The target is a HIT family protein from Streptococcus pneumoniae.

Target sequence: MNDTNKNQYFVYEFDTSFVEMSYSQFFEGYCILFSKEPYPSLSDMPMEFRKEFLMEMSILGDAMLEVLNAYRINYDILGNSTPVLHAHLFPRYMWKRKREEKL

Starting nanobody, numbered sequentially along the chain: QVQLVESGGGLVQAGGSLRLSCAASGSIADINIMGWYRQAPGKQRELVAAIYSVGFTSYADSVKGRFTISRDNAKNTVYLQMNSLKPGDTAVYYCNLTEVYPSEDINYWGQGTQVTVSS

In silico complex, binder last:
């Protein structure tokens, strides 16, 4: 288990996954959830691992909603080009929603 | 553009050791995964080991306890220490760099280095 004090992007470690946060101002509060085991897709995960990973993903989303005052989390799991599964969690904010209405 | 340069392959007797290295040239995304994949004749390419920019590592079951992946972030270089080599480890080993972006990942692959383990 790595010491979180050595990497500015490391946020949290779950049992089957770990979290990195991006410092992008375009995606404020965006997190990436990486699988600790190198499965290329959800369907390749053994069922017990998959259940825990998906639960950890939802727990992260709930924490992001509360901490960031986001109104919704968008979850993206993409995997065509990367053989190690990770999920992208995008917080959506009410103040950014009104920006699209003006366009 | 990122270019990957592998080295360290060769012929070794069963039970022996080899150390592979792969240097990435150019600027790379802060969130990235470097790793080693291998492909034996007639088989699909498979992950051997991966190391994340934050230092987490993952291993294929077949190499756990025998192979160790490490990285030098200052040099953007990844290493694979392969101990207790078996004939079944014979393959071309490919370095991979995956840059992780919100919309898509970008993958770079090395040309491969041959590892041959004789019995």
């Amino acid at each position: 288990m790595n010491d979180t004090n050595k990497n500015q992007y490391f946020v949290y470690e779950f049992d089957t996954s770990f979290v990195e946060m991006s410092y992008s101002q375009f995606f404020e509060g965006y997190c990436i959830l990486f699988s600790k085991e190198p499965y290329p897709s959800l369907s390749d995960m053994p069922m017990e691992f998959r259940k825990e990973f998906l639960m950890e993903m939802s727990i992260l989303g709930d924490a992001m909603l509360e901490v960031l005052n986001a109104y919704r989390i968008n979850y993206d799991i993409l995997g065509n080009s990367t053989p190690v599964l990770h999920a992208h969690l995008f917080p959506r904010y009410m103040w950014k929603r009104k920006r699209e209405e003006k366009l | 553009q990122v270019q990957l340069v592998e080295s360290g392959g060769g012929l070794v007797q069963a039970g022996g050791s080899l150390r592979l290295s792969c240097a990435a040239s150019g600027s790379i995304a802060d969130i990235n995964i470097m790793g080693w994949y291998r492909q034996a004749p007639g088989k699909q390419r498979e992950l051997v080991a991966a190391i994340y920019s934050v230092g987490f590592t993952s291993y294929a079951d077949s190499v756990k306890g025998r192979f160790t992946i490490s990285r030098d972030n200052a040099k953007n270089t990844v290493y694979l220490q392969m101990n207790s080599l078996k004939p079944g480890d014979t393959a071309v080993y490919y370095c991979n760099l995956t840059e992780v972006y919100p919309s898509e990942d970008i993958n770079y692959w090395g040309q491969g280095t041959q590892v041959t383990v004789s019995s």

All structures and effects on binding described here come from a prediction model, not from laboratory measurement.

## Design 1

In the binder, Ser58Asn+Tyr59Trp+Thr98Leu replaces a serine hydrogen-bonded to the target's Lys36 backbone and residues that graze target Pro38 and Thr82, respectively. Predicted binding is preserved, and the starting nanobody remains the parent sequence. Asn58 keeps the backbone bond, while Trp59 and Leu98 hardly engage the target, so the added bulk probably contributes little.

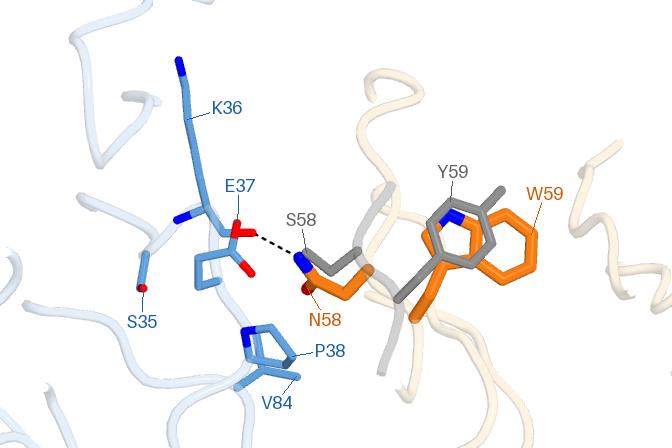
Ser58Asn and Tyr59Trp near target Lys36, Glu37 and Pro38, with old side chains gray, new ones orange and target residues blue. Dashes in these pictures mark polar contacts in a single prediction; the text counts only contacts that most of the models share.

## Design 2

Tyr52Arg+Thr98Gly+Pro102Ala changes Thr98 and two well-engaged binder residues: Tyr52 lies against target Phe18, Phe34 and Val84, and Pro102 against target Phe27, Tyr30 and Phe90. Applied to the parent sequence, the swaps disfavor predicted binding. The model cannot place this binder reliably, so any reason is tentative, but losing a ring from each hydrophobic patch could be costly.

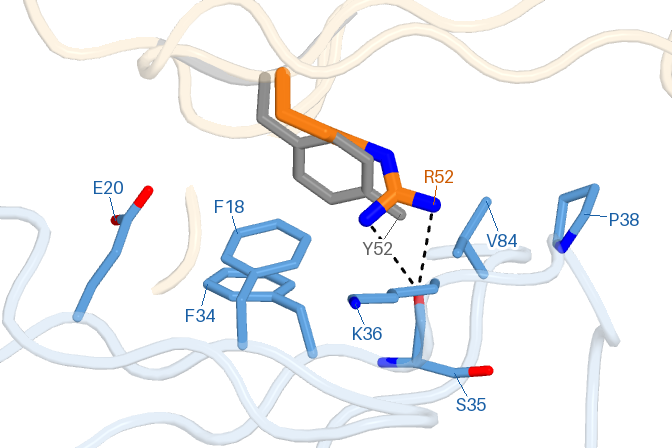
Tyr52Arg with target Phe18, Phe34 and Val84.

## Design 3

Val54Gly+Asp105Gly removes a CDR2 side chain touching target Asn7, Phe10, Phe18 and Glu20, and a CDR3 carboxylate hydrogen-bonded to target Thr82 and His86. Predicted affinity rises sharply, and this becomes the parent sequence.

Both glycines bond through their backbones, Gly54 to target Glu20 and Gly105 to target Ser81, while binder Asp30 gains bonds to target Ser22 and Ser24. Without those side chains the loops can probably settle closer, though the credit cannot be divided between the swaps.

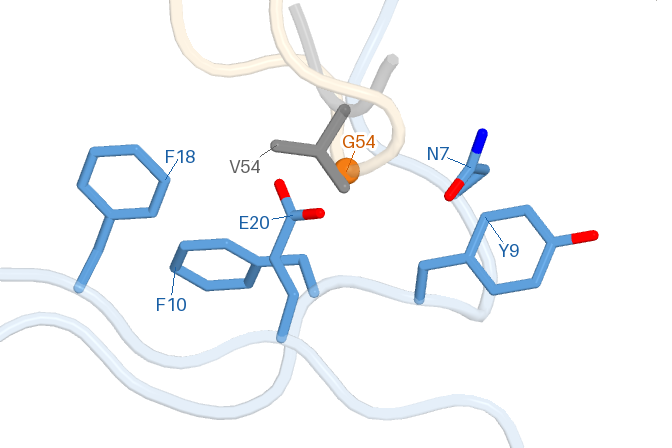
Val54Gly beside target Asn7, Phe10, Phe18 and Glu20.

## Design 4

Ile31Tyr+Phe56Lys+Val100Phe alters three nonpolar binder residues. Ile31 meets target Tyr9, Ser22, Ile32 and Phe34; Phe56 meets target Phe18 and Lys36; and Val100 meets target Ile32, Phe34 and His86. Relative to the parent sequence, the modelled swaps seem to strongly disfavor complex formation.

Tyr31 reaches further and bonds to the target backbone but leaves Phe34, Lys56 forms a salt bridge with target Glu13, and Phe100 finds no new partners. The new polar contacts may not repay a poorer hydrophobic fit.

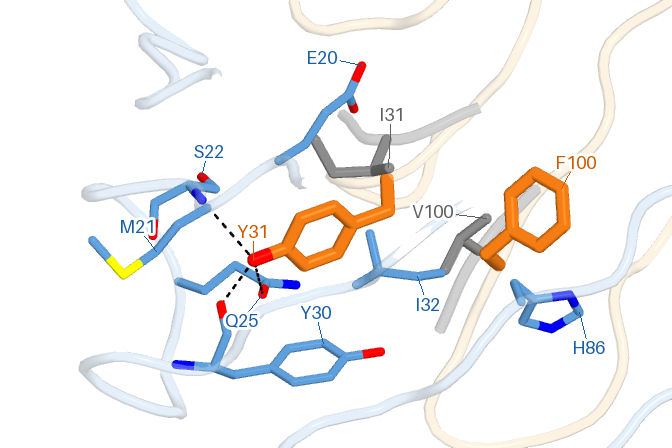
Ile31Tyr and Val100Phe with target Ser22, Tyr30, Ile32 and His86.

## Design 5

Before Tyr52Ile+Glu104Thr+Asn107Lys, the binder's Tyr52 rests on target Phe18 and Phe34, its Glu104 hydrogen-bonds to target Asn80 and Ser81, and its Asn107 touches target Pro83. The predicted effect is very unfavorable for binding.

The binder shifts position. Ile52 still reaches both phenylalanines and Lys107 bonds to the target's Ser81 backbone, but Thr104 makes none of the glutamate's bonds. Losing that polar anchor, or the ring at 52, may unsettle the interface.

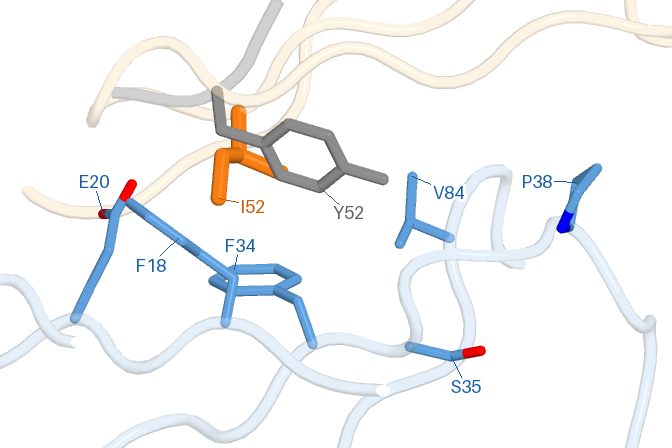
Tyr52Ile with target Phe18, Glu20 and Phe34.

## Design 6

Asp30Glu+Tyr52Phe+Ser58Trp changes the binder's aspartate bonded to target Ser22 and Ser24, its tyrosine on target Phe18 and Phe34, and its serine beside target Pro38. Per the model, the combination probably boosts affinity, and it becomes the parent sequence.

Glu30 keeps the Ser22 bond, and Phe52 adds contact with target Val84. Trp58 lies along target Glu37 and Pro38 and hydrogen-bonds to the glutamate. An indole offers both a broad face and an NH donor, making it a plausible, though not isolated, source of the gain.

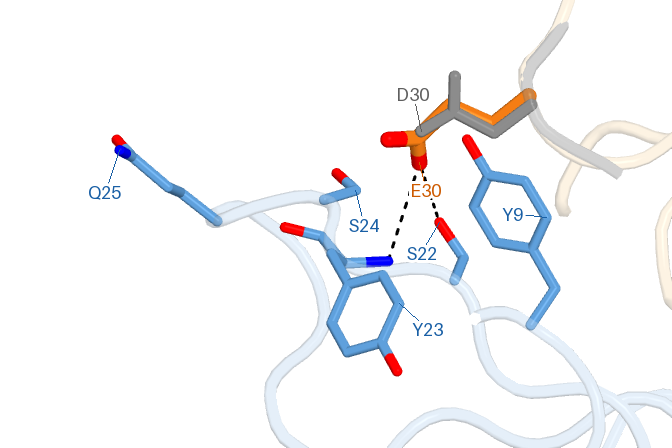
Asp30Glu beside target Tyr9, Ser22 and Ser24.

## Design 7

Ser53Lys+Gly55Ser+Trp58Asn replaces that tryptophan, a binder serine bonded to target Asn7 and Glu20, and a glycine that skims the target's N-terminal segment. Predicted binding is severely impaired.

Lys53 leans on target Tyr9 without either bond, Ser55 makes no lasting contact, and Asn58 trades target Glu37 for the Lys36 backbone. Binder Gly54 also loses its backbone bond to target Asn7, suggesting that the CDR2 turn no longer sits properly.

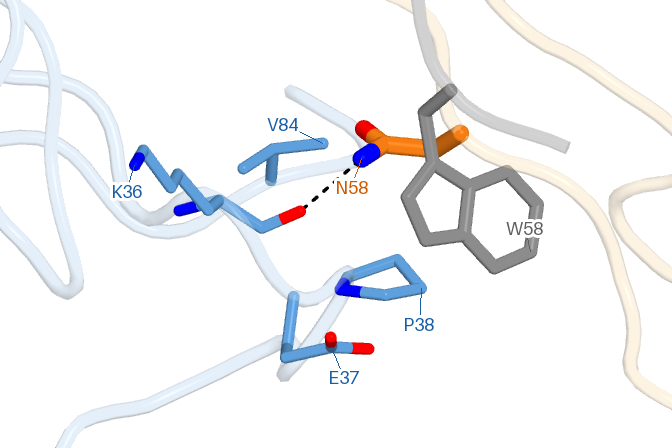
Trp58Asn near target Lys36, Glu37 and Pro38.

## Design 8

Ser53His+Phe56His+Trp58Lys again changes the binder's Ser53 and Trp58, partners of target Glu20 and Glu37, along with Phe56 on target Phe18 and Lys36. Applied to the parent sequence, it heavily disfavors predicted binding.

His53 keeps the backbone bond to target Asn7 but loses Glu20, His56 retains only target Phe18, and Lys58 only target Pro38. The lysine forms no salt bridge with nearby Glu37, so its charge apparently does not make up for the lost aromatic surface.

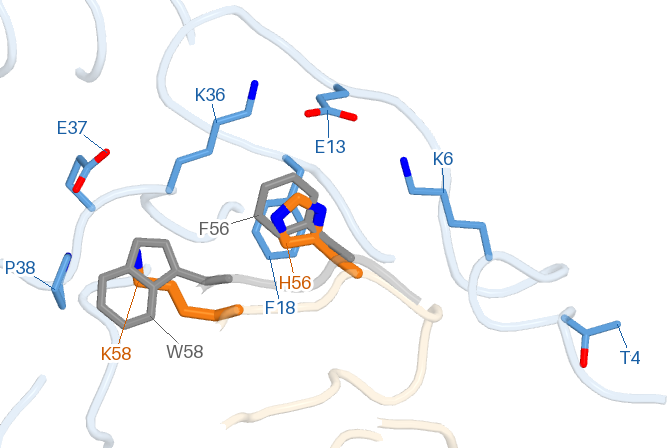
Phe56His and Trp58Lys with target Phe18, Lys36, Glu37 and Pro38.

## Design 9

Phe52Leu+Trp58His shrinks the binder ring lying on target Phe18, Phe34 and Val84, and the one on target Glu37 and Pro38. The binder's predicted affinity falls steeply.

Leu52 loses Val84, while His58 touches it and bonds to the target's Lys36 backbone instead of Glu37. Binder residues 53 and 54 both let go of target Asn7. The larger rings may hold CDR2 in the position that its backbone bonds require.

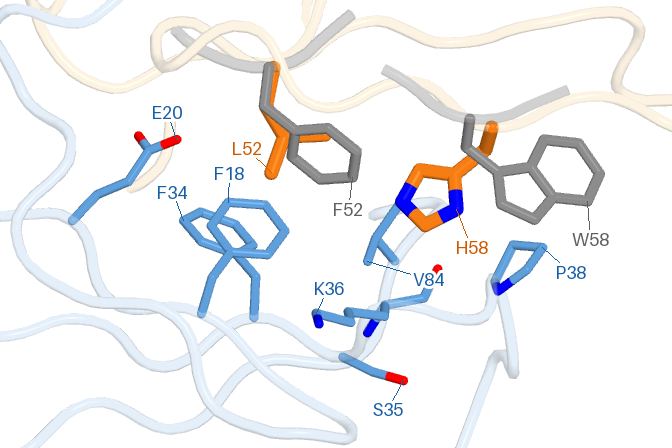
Phe52Leu and Trp58His with target Phe18, Phe34, Lys36 and Pro38.

## Design 10

Phe52Tyr+Phe56Tyr+Val100Ile adds hydroxyls to the binder rings flanking target Phe18, and a methyl group to the valine against target Ile32, Phe34 and His86. Relative to the parent sequence, the modelled swaps seem to favor complex formation, and all are carried forward.

The contacts explain little: Tyr52 loses target Val84, the other two keep their partners, and binder Glu30 fits more closely against target Ser22. Isoleucine may simply fill its hydrophobic site better.

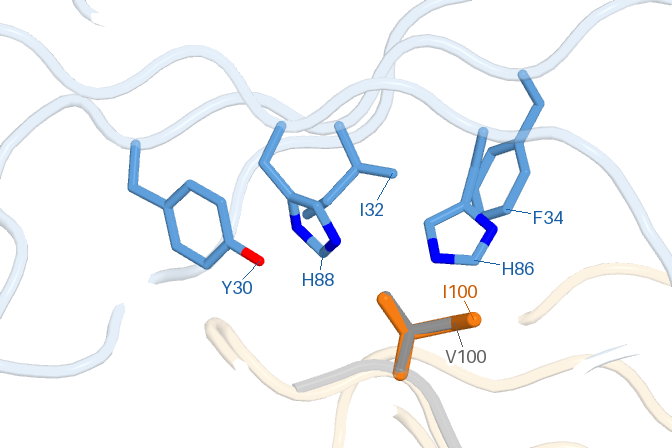
Val100Ile among target Ile32, Phe34 and His86.

## Design 11

Ser53Gln+Gly105Asp lengthens the binder serine bonded to target Glu20 and restores the aspartate where glycine's backbone bonds to target Ser81. The effect is predicted to be unfavorable for binding.

Asp105 keeps that bond and recovers target Thr82 and His86. However, Gln53 exchanges Glu20 for contact with target Tyr9, and binder Glu30 loses its bonds to target Ser22 and Tyr23. The gains in CDR3 seem not to cover the losses in the other loops.

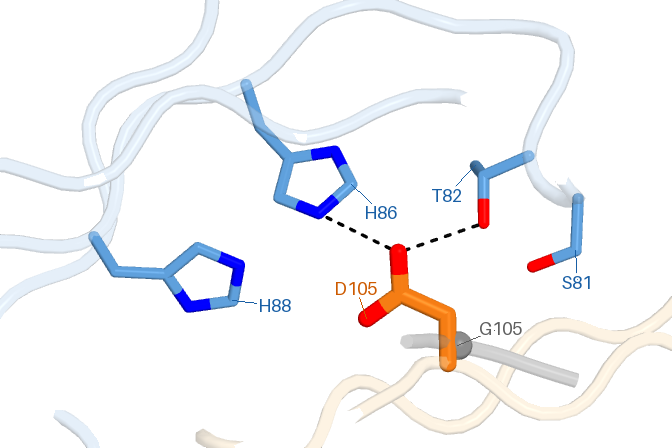
Gly105Asp with target Ser81, Thr82 and His86.

## Design 12

Gly54Phe+Ile100Phe+Gly105Arg enlarges the binder's isoleucine on target Ile32, Phe34 and His86, and the glycines whose backbones bond to target Asn7, Glu20 and Ser81. Per the model, this probably lowers affinity a great deal.

Phe54 meets target Val11, Phe18 and Glu20 but forfeits the backbone bonds, Arg105 bonds to target Ser81 and His88, and Phe100 again gains no partners. The whole binder moves and its Tyr52 leaves target Phe18, as if the bulk had pushed it from its seat.

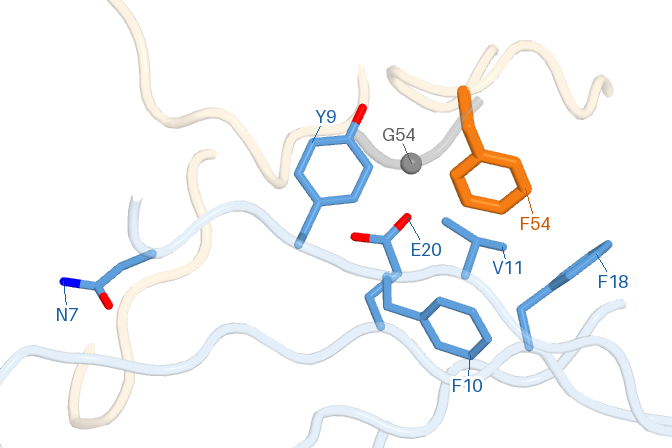
Gly54Phe with target Asn7, Val11, Phe18 and Glu20.

## Design 13

Tyr52Phe+Ser53Gln changes the binder's tyrosine on target Phe18 and Phe34 and the adjacent serine bonded to target Glu20. Binding is predicted to be impaired.

Phe52 regains target Val84, but Gln53 again gives up Glu20 for target Tyr9, and binder Glu30 loses target Tyr9 and Ser22. The resemblance to design 11 points to the glutamine, which may crowd CDR1, although it is never tested alone.

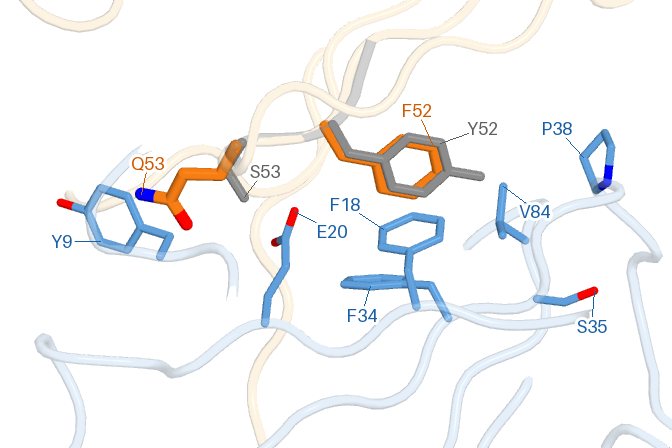
Tyr52Phe and Ser53Gln with target Tyr9, Phe18, Glu20 and Phe34.

## Design 14

Tyr56Arg+Thr98Asp+Pro102Glu puts charges where the binder touches target Phe18 and Lys36, target Thr82 and Pro83, and the target's Phe27, Tyr30 and Phe90 cluster, respectively. Applied to the parent sequence, it strongly disfavors predicted binding.

No dependable binding mode emerges, so there are no new contacts to interpret. Stripping water from charged groups to bury them against largely nonpolar surfaces is one possible cost.

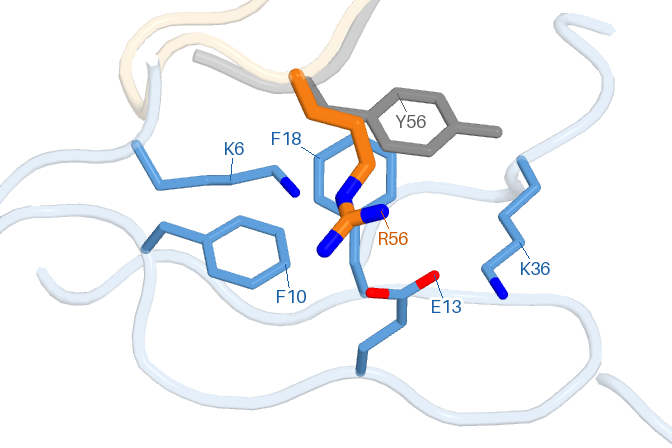
Tyr56Arg, laid onto the earlier design's pose, near target Glu13, Phe18 and Lys36.

## Design 15

Gly54Val+Tyr56Ile replaces the binder glycine bonded to target Asn7 and Glu20 and the tyrosine spanning target Phe18 and Lys36. Predicted affinity drops markedly.

Val54 touches target Phe10, Phe18 and Glu20 at the expense of both backbone bonds, Ile56 loses Lys36, and binder Glu30 detaches from target Ser22 and Tyr23. This fits design 3 in suggesting that close backbone approach at 54 is worth more than a hydrophobic side chain.

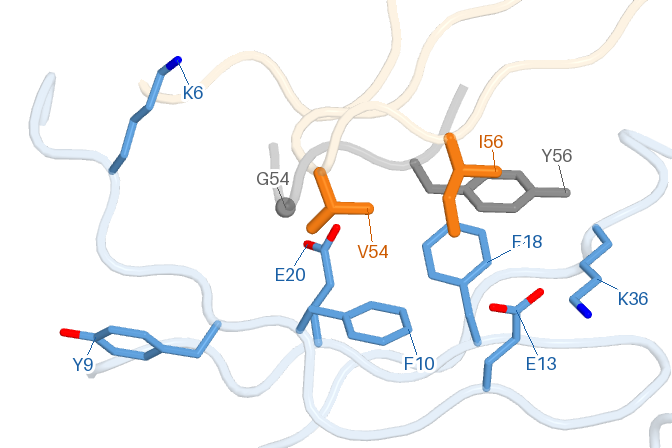
Gly54Val and Tyr56Ile with target Phe10, Phe18, Glu20 and Lys36.

## Design 16

Trp58Met+Thr98Phe swaps the binder's indole on target Glu37 and Pro38 and its threonine on target Thr82 and Pro83. Relative to the parent sequence, the modelled pair seems to greatly disfavor complex formation.

Met58 touches target Lys36 and Pro38 but has no side-chain donor for Glu37. Phe98 reaches target His86, while binder Ile33 loses target Phe34 and Val84. The lost indole and crowding by the new ring could each be responsible.

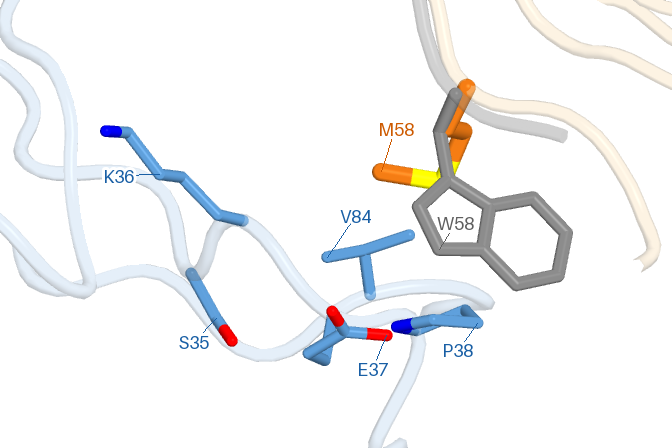
Trp58Met with target Lys36, Glu37 and Pro38.

## Design 17

Tyr52Trp+Gly55Ile enlarges the binder's ring on target Phe18 and Phe34 and the glycine that brushes target Asn5, Lys6 and Glu20. The predicted effect on binding is unfavorable.

Trp52 adds contact with target Glu20 and Val84, whereas Ile55 remains marginal. Binder Ser53 loses its bond to target Glu20, and Gly54 its bond to target Asn7. Either the wider ring or a branched residue in the turn may distort CDR2.

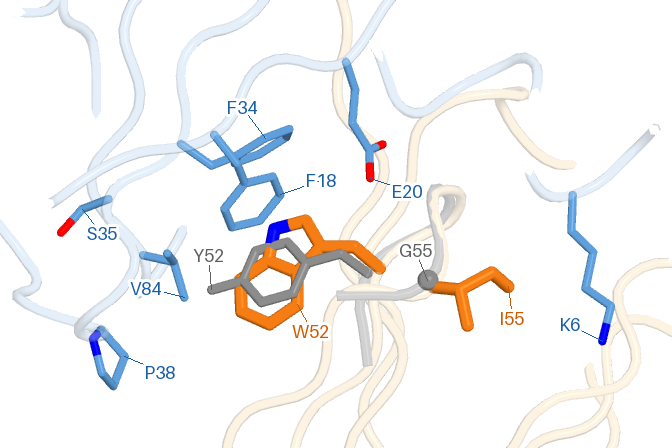
Tyr52Trp and Gly55Ile with target Lys6, Phe18, Glu20 and Phe34.

## What the target wants

The best overall is design 10, which carries Asp30Glu+Val54Gly+Phe56Tyr+Ser58Trp+Val100Ile+Asp105Gly. It has a confidently modelled interface and is predicted to bind far better than the starting nanobody.

Final sequence: QVQLVESGGGLVQAGGSLRLSCAASGSIAEINIMGWYRQAPGKQRELVAAIYSGGYTWYADSVKGRFTISRDNAKNTVYLQMNSLKPGDTAVYYCNLTEIYPSEGINYWGQGTQVTVSS

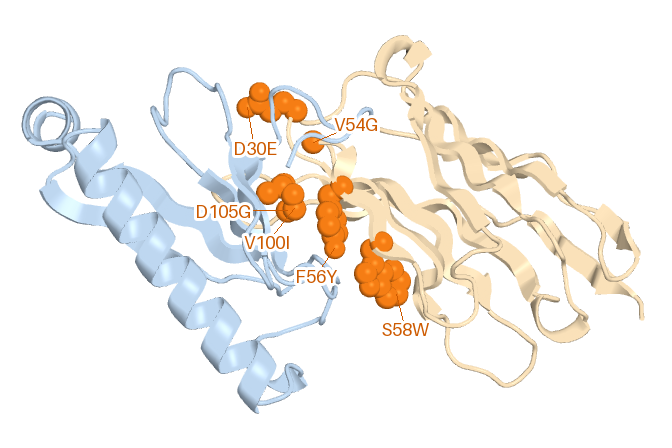
The final complex, with the target pale blue, the binder pale orange and side chains that differ from the start as orange spheres.

Because the swaps always come in groups, preferences at single positions are inferences. The predictions favor a hydrophobic center, with binder Ile31, Ile33 and Ile100 around target Phe34, and binder Pro102 against target Phe27, Tyr30 and Phe90. They favor tyrosine or phenylalanine at binder 52 and 56, beside target Phe18, and tryptophan at 58, where it can cover target Pro38 and bond to Glu37.

Around that center, the model prefers small residues that let the backbone approach: binder Ser53, Gly54 and Gly55 by target Asn7 and Glu20, and binder Gly105 by target Ser81. Acidic side chains serve as polar anchors, with binder Glu30 on target Ser22 and binder Glu104 on target Asn80 and Ser81.

The predictions argue against enlarging binder residues 53 to 55 or 105, replacing Trp58, putting phenylalanine at 100, and introducing charge on the aromatic patches. Extra side-chain contacts are a poor guide here, since they often come with the loss of the CDR2 backbone bonds or the CDR1 anchor.